Designing a nanobody against a MerR-type helix-turn-helix domain

A tyrosine on one of the target's helices is the landmark of this site, with an arginine nearby and a stretch rich in polar residues alongside. The target is an HTH MerR-type domain-containing protein from Bacillota, possibly just one domain of it, and the binder is a nanobody. None of these binders has been made or tested, so every structure and outcome is a prediction.

Target: MESSSKDPVFSISVAARLVGTSIRVLRYYEEMGLITPYRTDGNTRLYSDHNIKKLKLVFLLQKEKEVNLSGIKIILGIIADQKMTDGKVKELLLKF

Starting nanobody: EVQLVESGGGLVQAGGSLRLSCVASGIGANTDHMAWYRQPPGNERDWVATIIRDETDYADSVKGRFTVSRDNAKNTLYLQMNSLEPEDTATYYCWDVPKAIWGQGTLVTVSS

A model of the two together, with the target as the first chain:
């Protein structure tokens, strides 16, 4: 569980359940470049805790802040470029 | 701007059927990548069904009873709900996945 939050341990079906969405939406988000799950040699998707947290952020932005996918790509890019911590991201989202 | 308007909700007895509609209007409106969610009284919104282009997916609790479809000529998304149960009571929302737009919701009440 958790020697590292980046270990790819969750199937797509488990990831969809944890986030509260469909497998089809997760595949669509990968196609759109929002997330890159690990791919096994057999081309099976595996998601990490870090992937799950990112997906939950995406859905929060979409459902609560009504940010479209283009805007989310920009926000995720800024978060990565600025190396923002989870705490800093949460702090900023509470302001908006 | 794109707006989504749901209709077709109402009171129905257990075992009955309803068909919900979601009309997308405005410049750039389409029904290419859509989902249905529902919010039971006092609870969070739960995913119900998704259509991404022509591929559909359903929550386990509704699989086999609910069918999502669309009429592209009318920019309208449908949710056919059969064999309704009291646990299906909720406000139903359509959702445009890439645009992040909710409809206003339509109430479905299933009585025993």
């Amino acid at each position: 569980m958790e020697s590292s939050s980046k270990d790819p341990v969750f199937s797509i079906s488990v990831a969809a359940r944890l986030v509260g969405t469909s497998i089809r939406v997760l595949r669509y988000y990968e196609e759109m470049g929002l997330i890159t799950p690990y791919r096994t040699d057999g081309n099976t998707r595996l998601y990490s805790d870090h992937n799950i947290k990112k997906l939950k952020l995406v859905f929060l932005l979409q459902k609560e802040k009504e940010v479209n996918l283009s805007g989310i790509k920009i926000i995720l890019g800024i978060i990565a470029d600025q190396k923002m911590t989870d705490g800093k991201v949460k702090e900023l989202l509470l302001k908006f | 701007e794109v707006q989504l308007v749901e209709s077709g909700g109402g009171l129905v007895q257990a075992g009955g059927s309803l068909r919900l509609s979601c009309v997308a209007s405005g410049i750039g409106a389409n029904t290419d990548h859509m989902a249905w969610y529902r919010q039971p009284p006092g609870n969070e919104r739960d995913w119900v069904a998704t259509i991404i282009r022509d591929e559909t997916d359903y929550a386990d609790s509704v699989k086999g009873r609910f069918t999502v479809s669309r009429d592209n000529a009318k920019n309208t998304l449908y949710l056919q709900m059969n064999s309704l149960e009291p646990e299906d009571t909720a406000t139903y929302y359509c959702w445009d996945v890439p645009k992040a737009i909710w409809g206003q919701g339509t109430l479905v009440t299933v009585s025993s």

Numbering runs sequentially along each chain, not by an antibody scheme. Mutations are always in the binder, and each design is built on and compared with the best so far, the incumbent.

What do T56Y and D57N do in CDR2? T56 only grazes target R24, while D57 lies against S22 and R24 and hydrogen-bonds to the I23 backbone. The pair is predicted to be tolerated, ranking about level, and the starting design stays. The nanobody adopts a different pose, with N57 against target T40 and Y56 making no lasting contact, so the tie says little about the original interface.

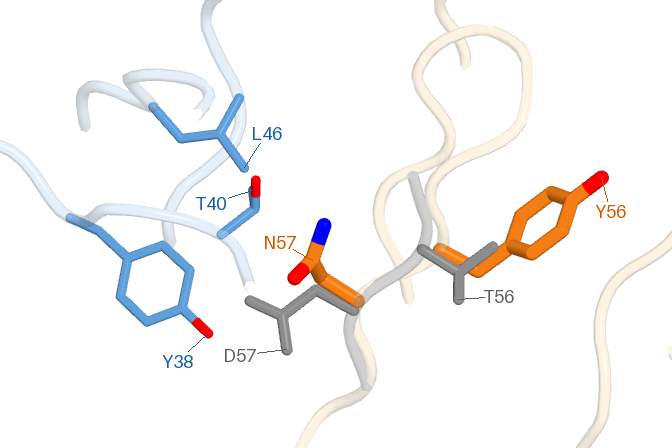
D57N and T56Y near target Y38, T40 and L46, with the old binder overlaid on the new pose (old side chains gray, new orange, target blue). In every panel, a dashed line is a polar contact in that particular model; the description keeps to bonds found in a majority of the models.

How about I52V, E55V and A100V? In CDR2, I52 rests on target R24 and Y28, and E55 forms a salt bridge with R24; in CDR3, A100 sits against Q62 and E66. This design ranks far lower and has no reliable pose. Removing the salt bridge or crowding position 100 could be responsible.

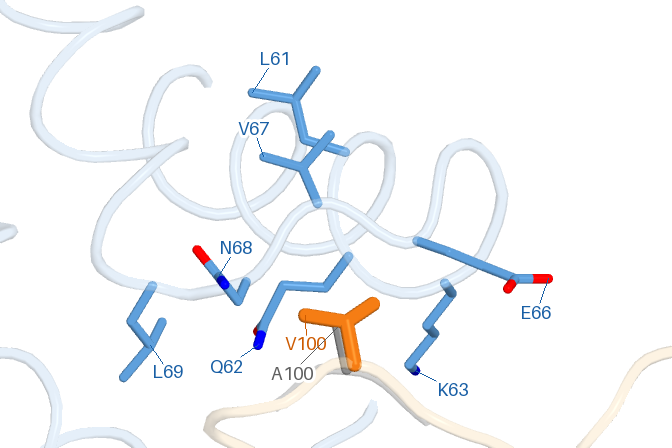
A100V overlaid on the earlier pose, near target Q62, E66 and V67.

Where do T56I, P98E and A100G lead? T56 is marginal and A100 meets target Q62 and E66, while P98 in CDR3 both presses on L69 and pairs with its backbone. The result scores below the incumbent. E98 keeps only the backbone bond, G100 hardly reaches the target, and I56 makes no lasting contact. Looser CDR3 packing is a plausible cause.

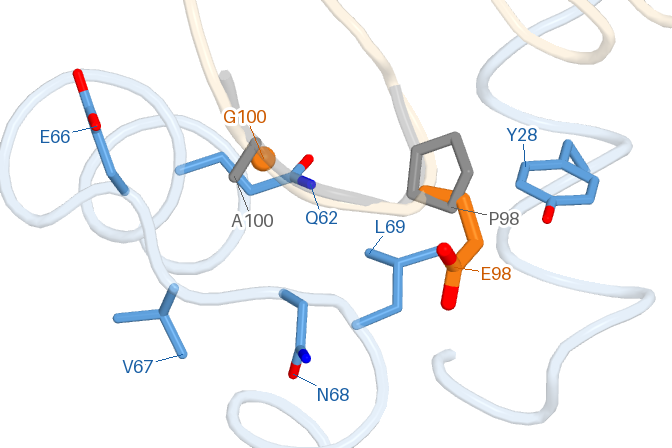
P98E and A100G with target Y28, Q62, E66 and L69.

What follows from T50N and A100S? T50 in CDR2 hydrogen-bonds to target S22, and A100 offers Q62 and E66 just a methyl group. The design ranks higher and becomes the incumbent. N50 keeps the S22 bond, while S100 retains the packing and adds hydrogen bonds to Q62 and the V67 backbone. A small hydroxyl seems to suit this polar niche, though the two mutations are not separated.

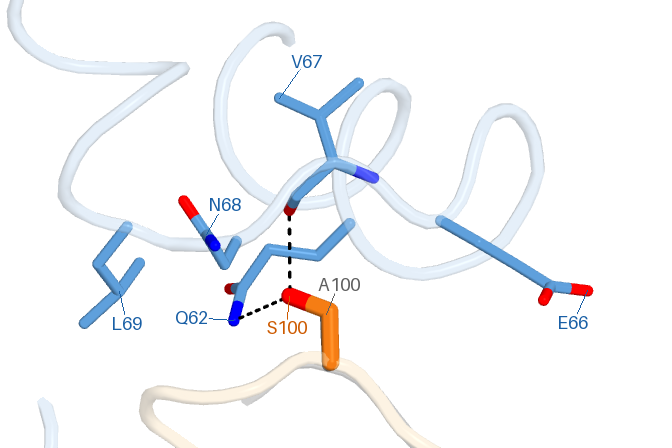
A100S beside target Q62, E66 and V67.

How does the new incumbent respond to R53F and P98S? R53 in CDR2 forms a salt bridge with target E31, and P98 now touches Y28 as well as L69. The pair is predicted to be severely damaging. Both new residues lie against Y28, but the salt bridge and the L69 contacts vanish, and framework residue Y37 lets go of target K63. Extra packing on the tyrosine apparently cannot make up for these losses.

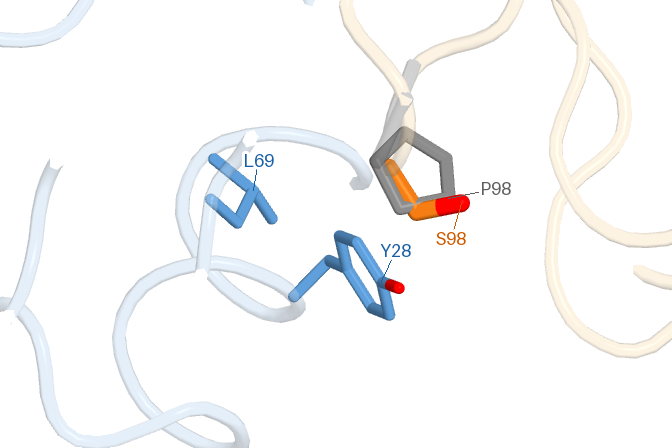
P98S with target Y28 and L69.

What happens with H33L, D57Q and S100Y? H33 in CDR1 leans on target Y28, D57 bonds to S22, and S100 bonds to Q62 and V67. This one falls far below the incumbent, and its placement is uncertain. A tyrosine may be too bulky for the serine's niche, but the other mutations could share the blame.

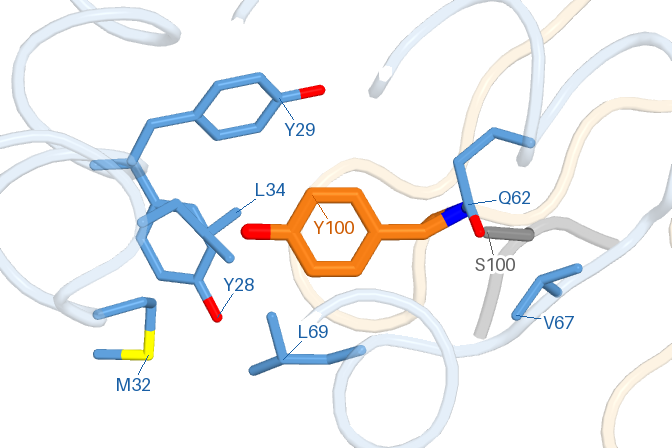
S100Y among target Y28, Y29, Q62 and L69.

Consider N50T, P98E and S100G: what changes? N50 bonds to target S22, P98 contacts Y28 and L69, and S100 holds Q62 and V67. The design ranks lower. T50 still bonds to S22, but E98 keeps only its backbone link and G100 loses the serine's bonds. Both designs combining E98 with G100 have lost ground, which points toward CDR3.

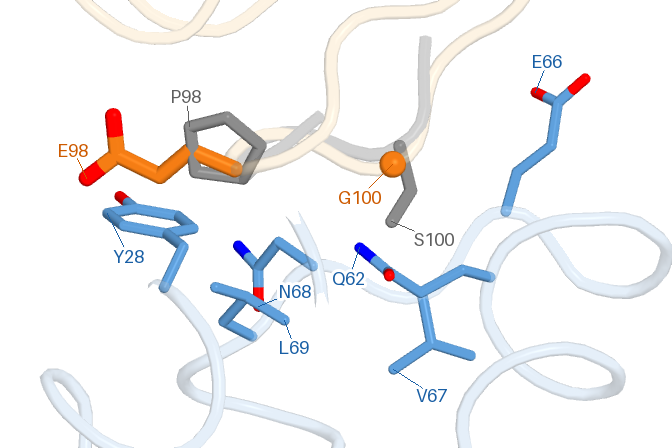
S100G and P98E near target Y28, Q62, V67 and L69.

What of H33F, P98R and S100T? H33 and P98 both touch target Y28, P98 also meets L69, and S100 nestles by Q62. Together they score far below the incumbent, with no dependable pose. All three side chains grow, so crowding is possible; even threonine, which keeps a hydroxyl, adds a branch.

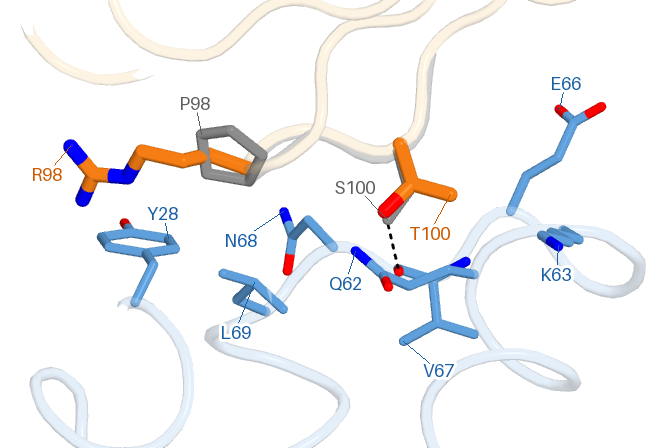
S100T and P98R with target Y28, Q62 and L69.

How do G28N, V97I and P98D fare? The binder's G28, in CDR1, has no lasting target contact. V97 in CDR3 lies on target Y28 and Y29 and makes a backbone hydrogen bond to Q62, next to P98 on Y28 and L69. The combination is predicted to be advantageous, and all three carry forward. I97 preserves the valine's contacts, D98 keeps the L69 backbone bond, and both D98 and H33 now hydrogen-bond to Y28; N28 stays uninvolved. Polar partners for the tyrosine and a fuller hydrophobic side chain against the rings may both help.

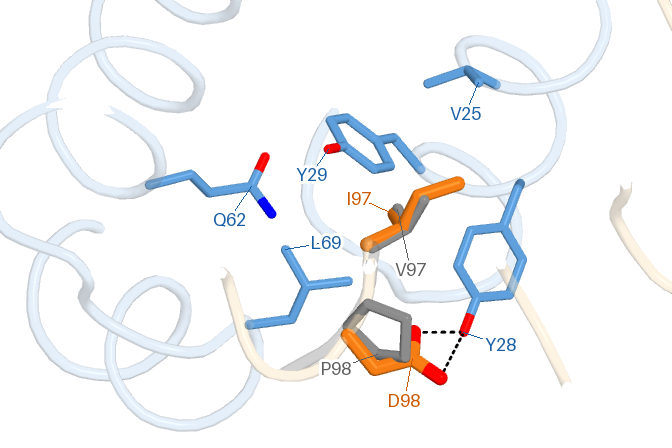
V97I and P98D with target Y28, Y29, Q62 and L69.

What is the effect of D32N, R53E and D57S? D32 in CDR1 makes no lasting contact, R53 pairs with target E31, and D57 here bonds to S22 and forms a salt bridge with R24. The design scores above the incumbent and replaces it. N32 remains uninvolved, E53 just brushes R24, and S57 only skims S22 and R24. With two salt bridges gone, the contacts do not explain the gain.

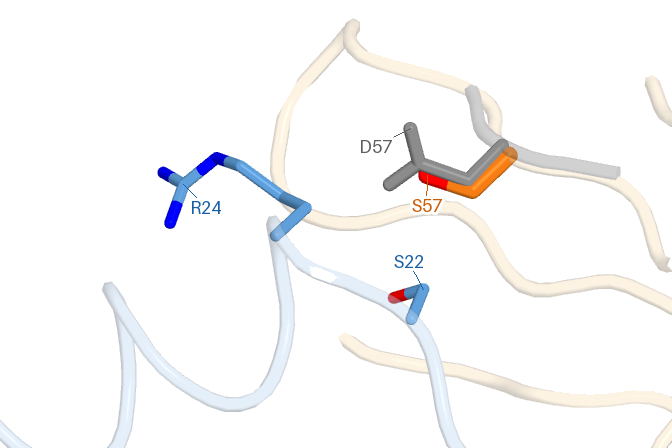
D57S beside target S22 and R24.

Where do I52E and D98I leave things? I52 now spans target R24, V25 and Y28, while D98 bonds to Y28 and the L69 backbone. The design ranks much lower, and no pose can be trusted. The pair probably misplaces both chemistries, putting charge on a hydrophobic patch and a hydrocarbon where a hydrogen bond was.

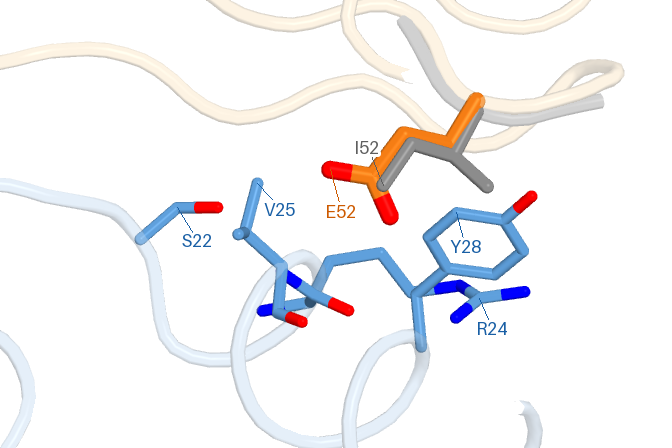
I52E overlaid on the earlier pose, near target R24, V25 and Y28.

And I97P with S100N? I97 covers target Y28 and Y29 and bonds through its backbone to Q62, which S100 also holds. These mutations are predicted to be highly damaging, leaving the pose unresolved. Proline lacks a backbone NH and constrains the loop, while asparagine may overfill the serine's space.

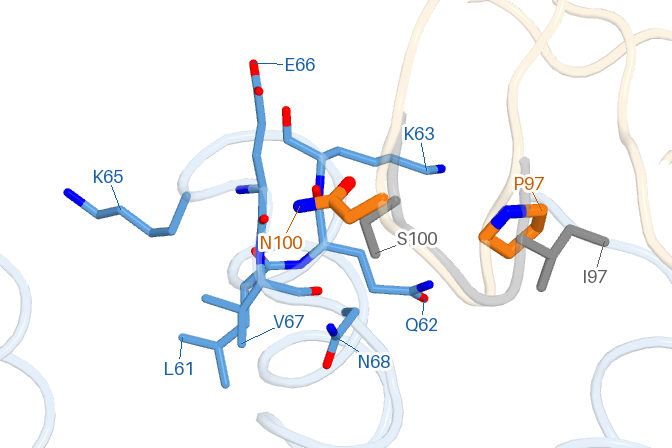
I97P and S100N overlaid on the earlier pose, near target Q62, E66 and V67.

What comes of D98M and S100H? D98 hydrogen-bonds to target Y28 and L69, and S100 to Q62 and V67. The score lands far below the incumbent's, without a credible pose. Methionine is a poor substitute for a carboxylate, and histidine is much larger than serine; either could upset CDR3.

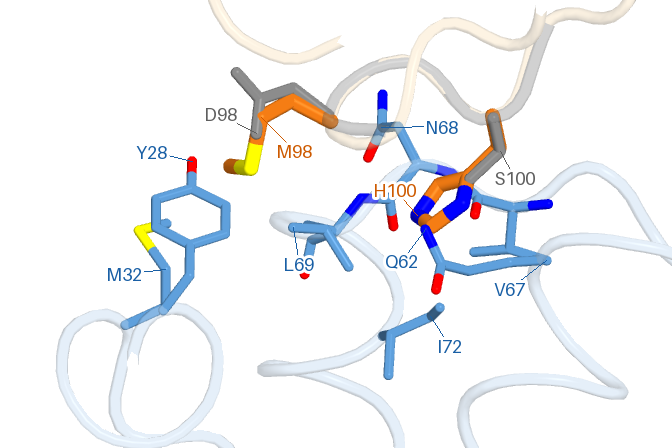
S100H and D98M overlaid on the earlier pose, near target Y28, Q62 and L69.

How do S57L, D98I and S100D compare? S57 only skims target S22 and R24, whereas D98 engages Y28 and S100 sits against Q62 and E66. This design ranks far lower, with no settled placement. Isoleucine cannot supply the side-chain bond to Y28, and aspartate at 100 might be repelled by E66.

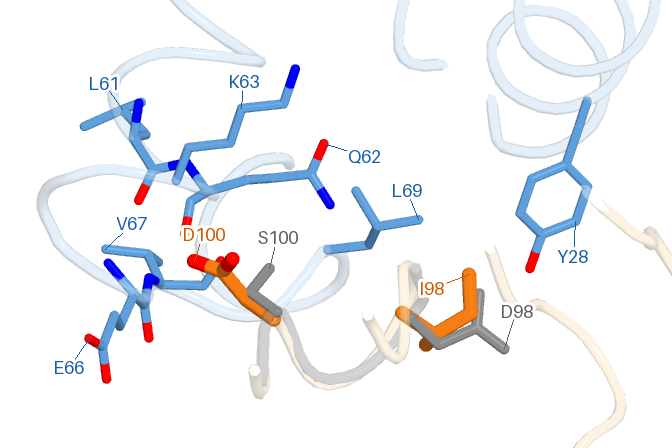
S100D and D98I overlaid on the earlier pose, near target Y28, Q62 and E66.

What about N50D, E55Q and I97A? N50 bonds to target S22, E55 pairs with R24, and I97 rests on Y28 and Y29. The predicted damage is large, and the pose is again uncertain. Neutralizing the arginine's partner and stripping back the cover on the tyrosines are both plausible causes.

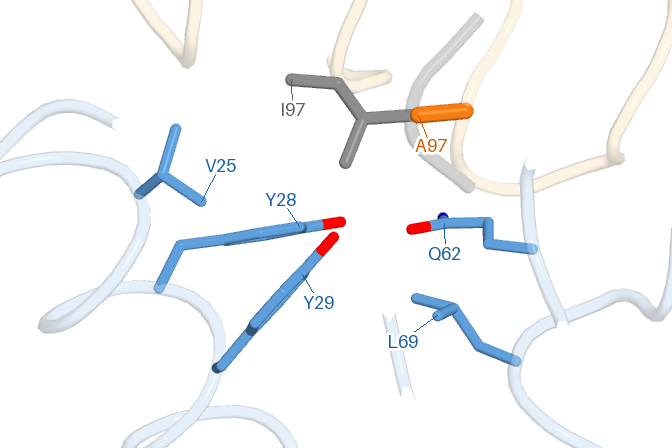
I97A with target V25, Y28, Y29 and Q62.

What do I52V and E55D bring? I52 lies across target R24, V25 and Y28, and E55 makes the salt bridge to R24. The design scores far below the incumbent and yields no reliable pose. Each side chain keeps its character but loses a carbon, suggesting that reach matters at one position or both.

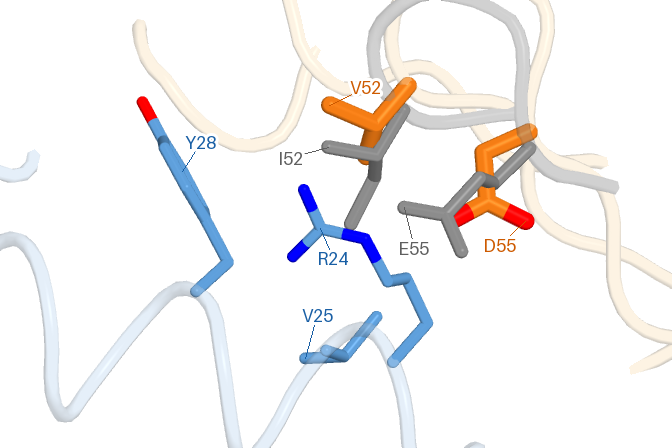
E55D and I52V overlaid on the earlier pose, near target R24, V25 and Y28.

The best design overall carries G28N, D32N, T50N, R53E, D57S, V97I, P98D and A100S. It ranks far higher than the start, and its interface is predicted with confidence.

Final nanobody: EVQLVESGGGLVQAGGSLRLSCVASGINANTNHMAWYRQPPGNERDWVANIIEDETSYADSVKGRFTVSRDNAKNTLYLQMNSLEPEDTATYYCWDIDKSIWGQGTLVTVSS

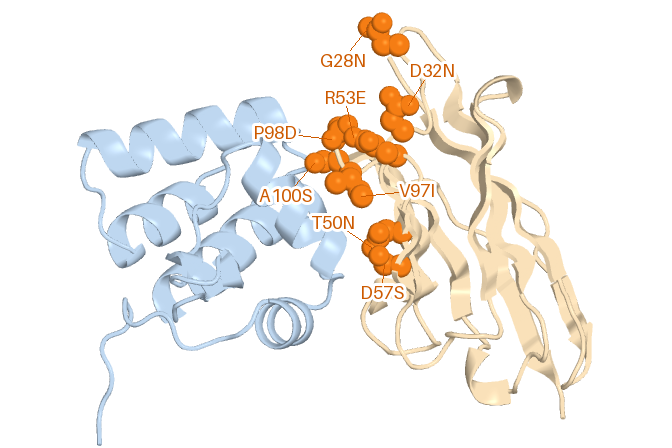
The final complex, target pale blue and binder pale orange, with side chains that differ from the start as orange spheres.

What, then, does this target want? The predictions favor surrounding its Y28 with hydrophobic side chains, I52 and I97, and hydrogen-bonding partners, H33 and D98, while CDR3's backbone holds target Q62 and L69. They favor a full-length glutamate at 55 for target R24, a small polar residue at 50 for S22, and serine at 100 for Q62 and V67. The binder's Y37, W47, W95 and W102, never varied, supply aromatic contacts around target T21, S22, F59, Q62 and K63.

The predictions disfavor glycine or anything larger than serine at 100, long or branched replacements at 98, and shortening or changing the character of 52, 55 and 97. Since mutations always come in groups here, these are patterns across designs rather than proven effects of single residues.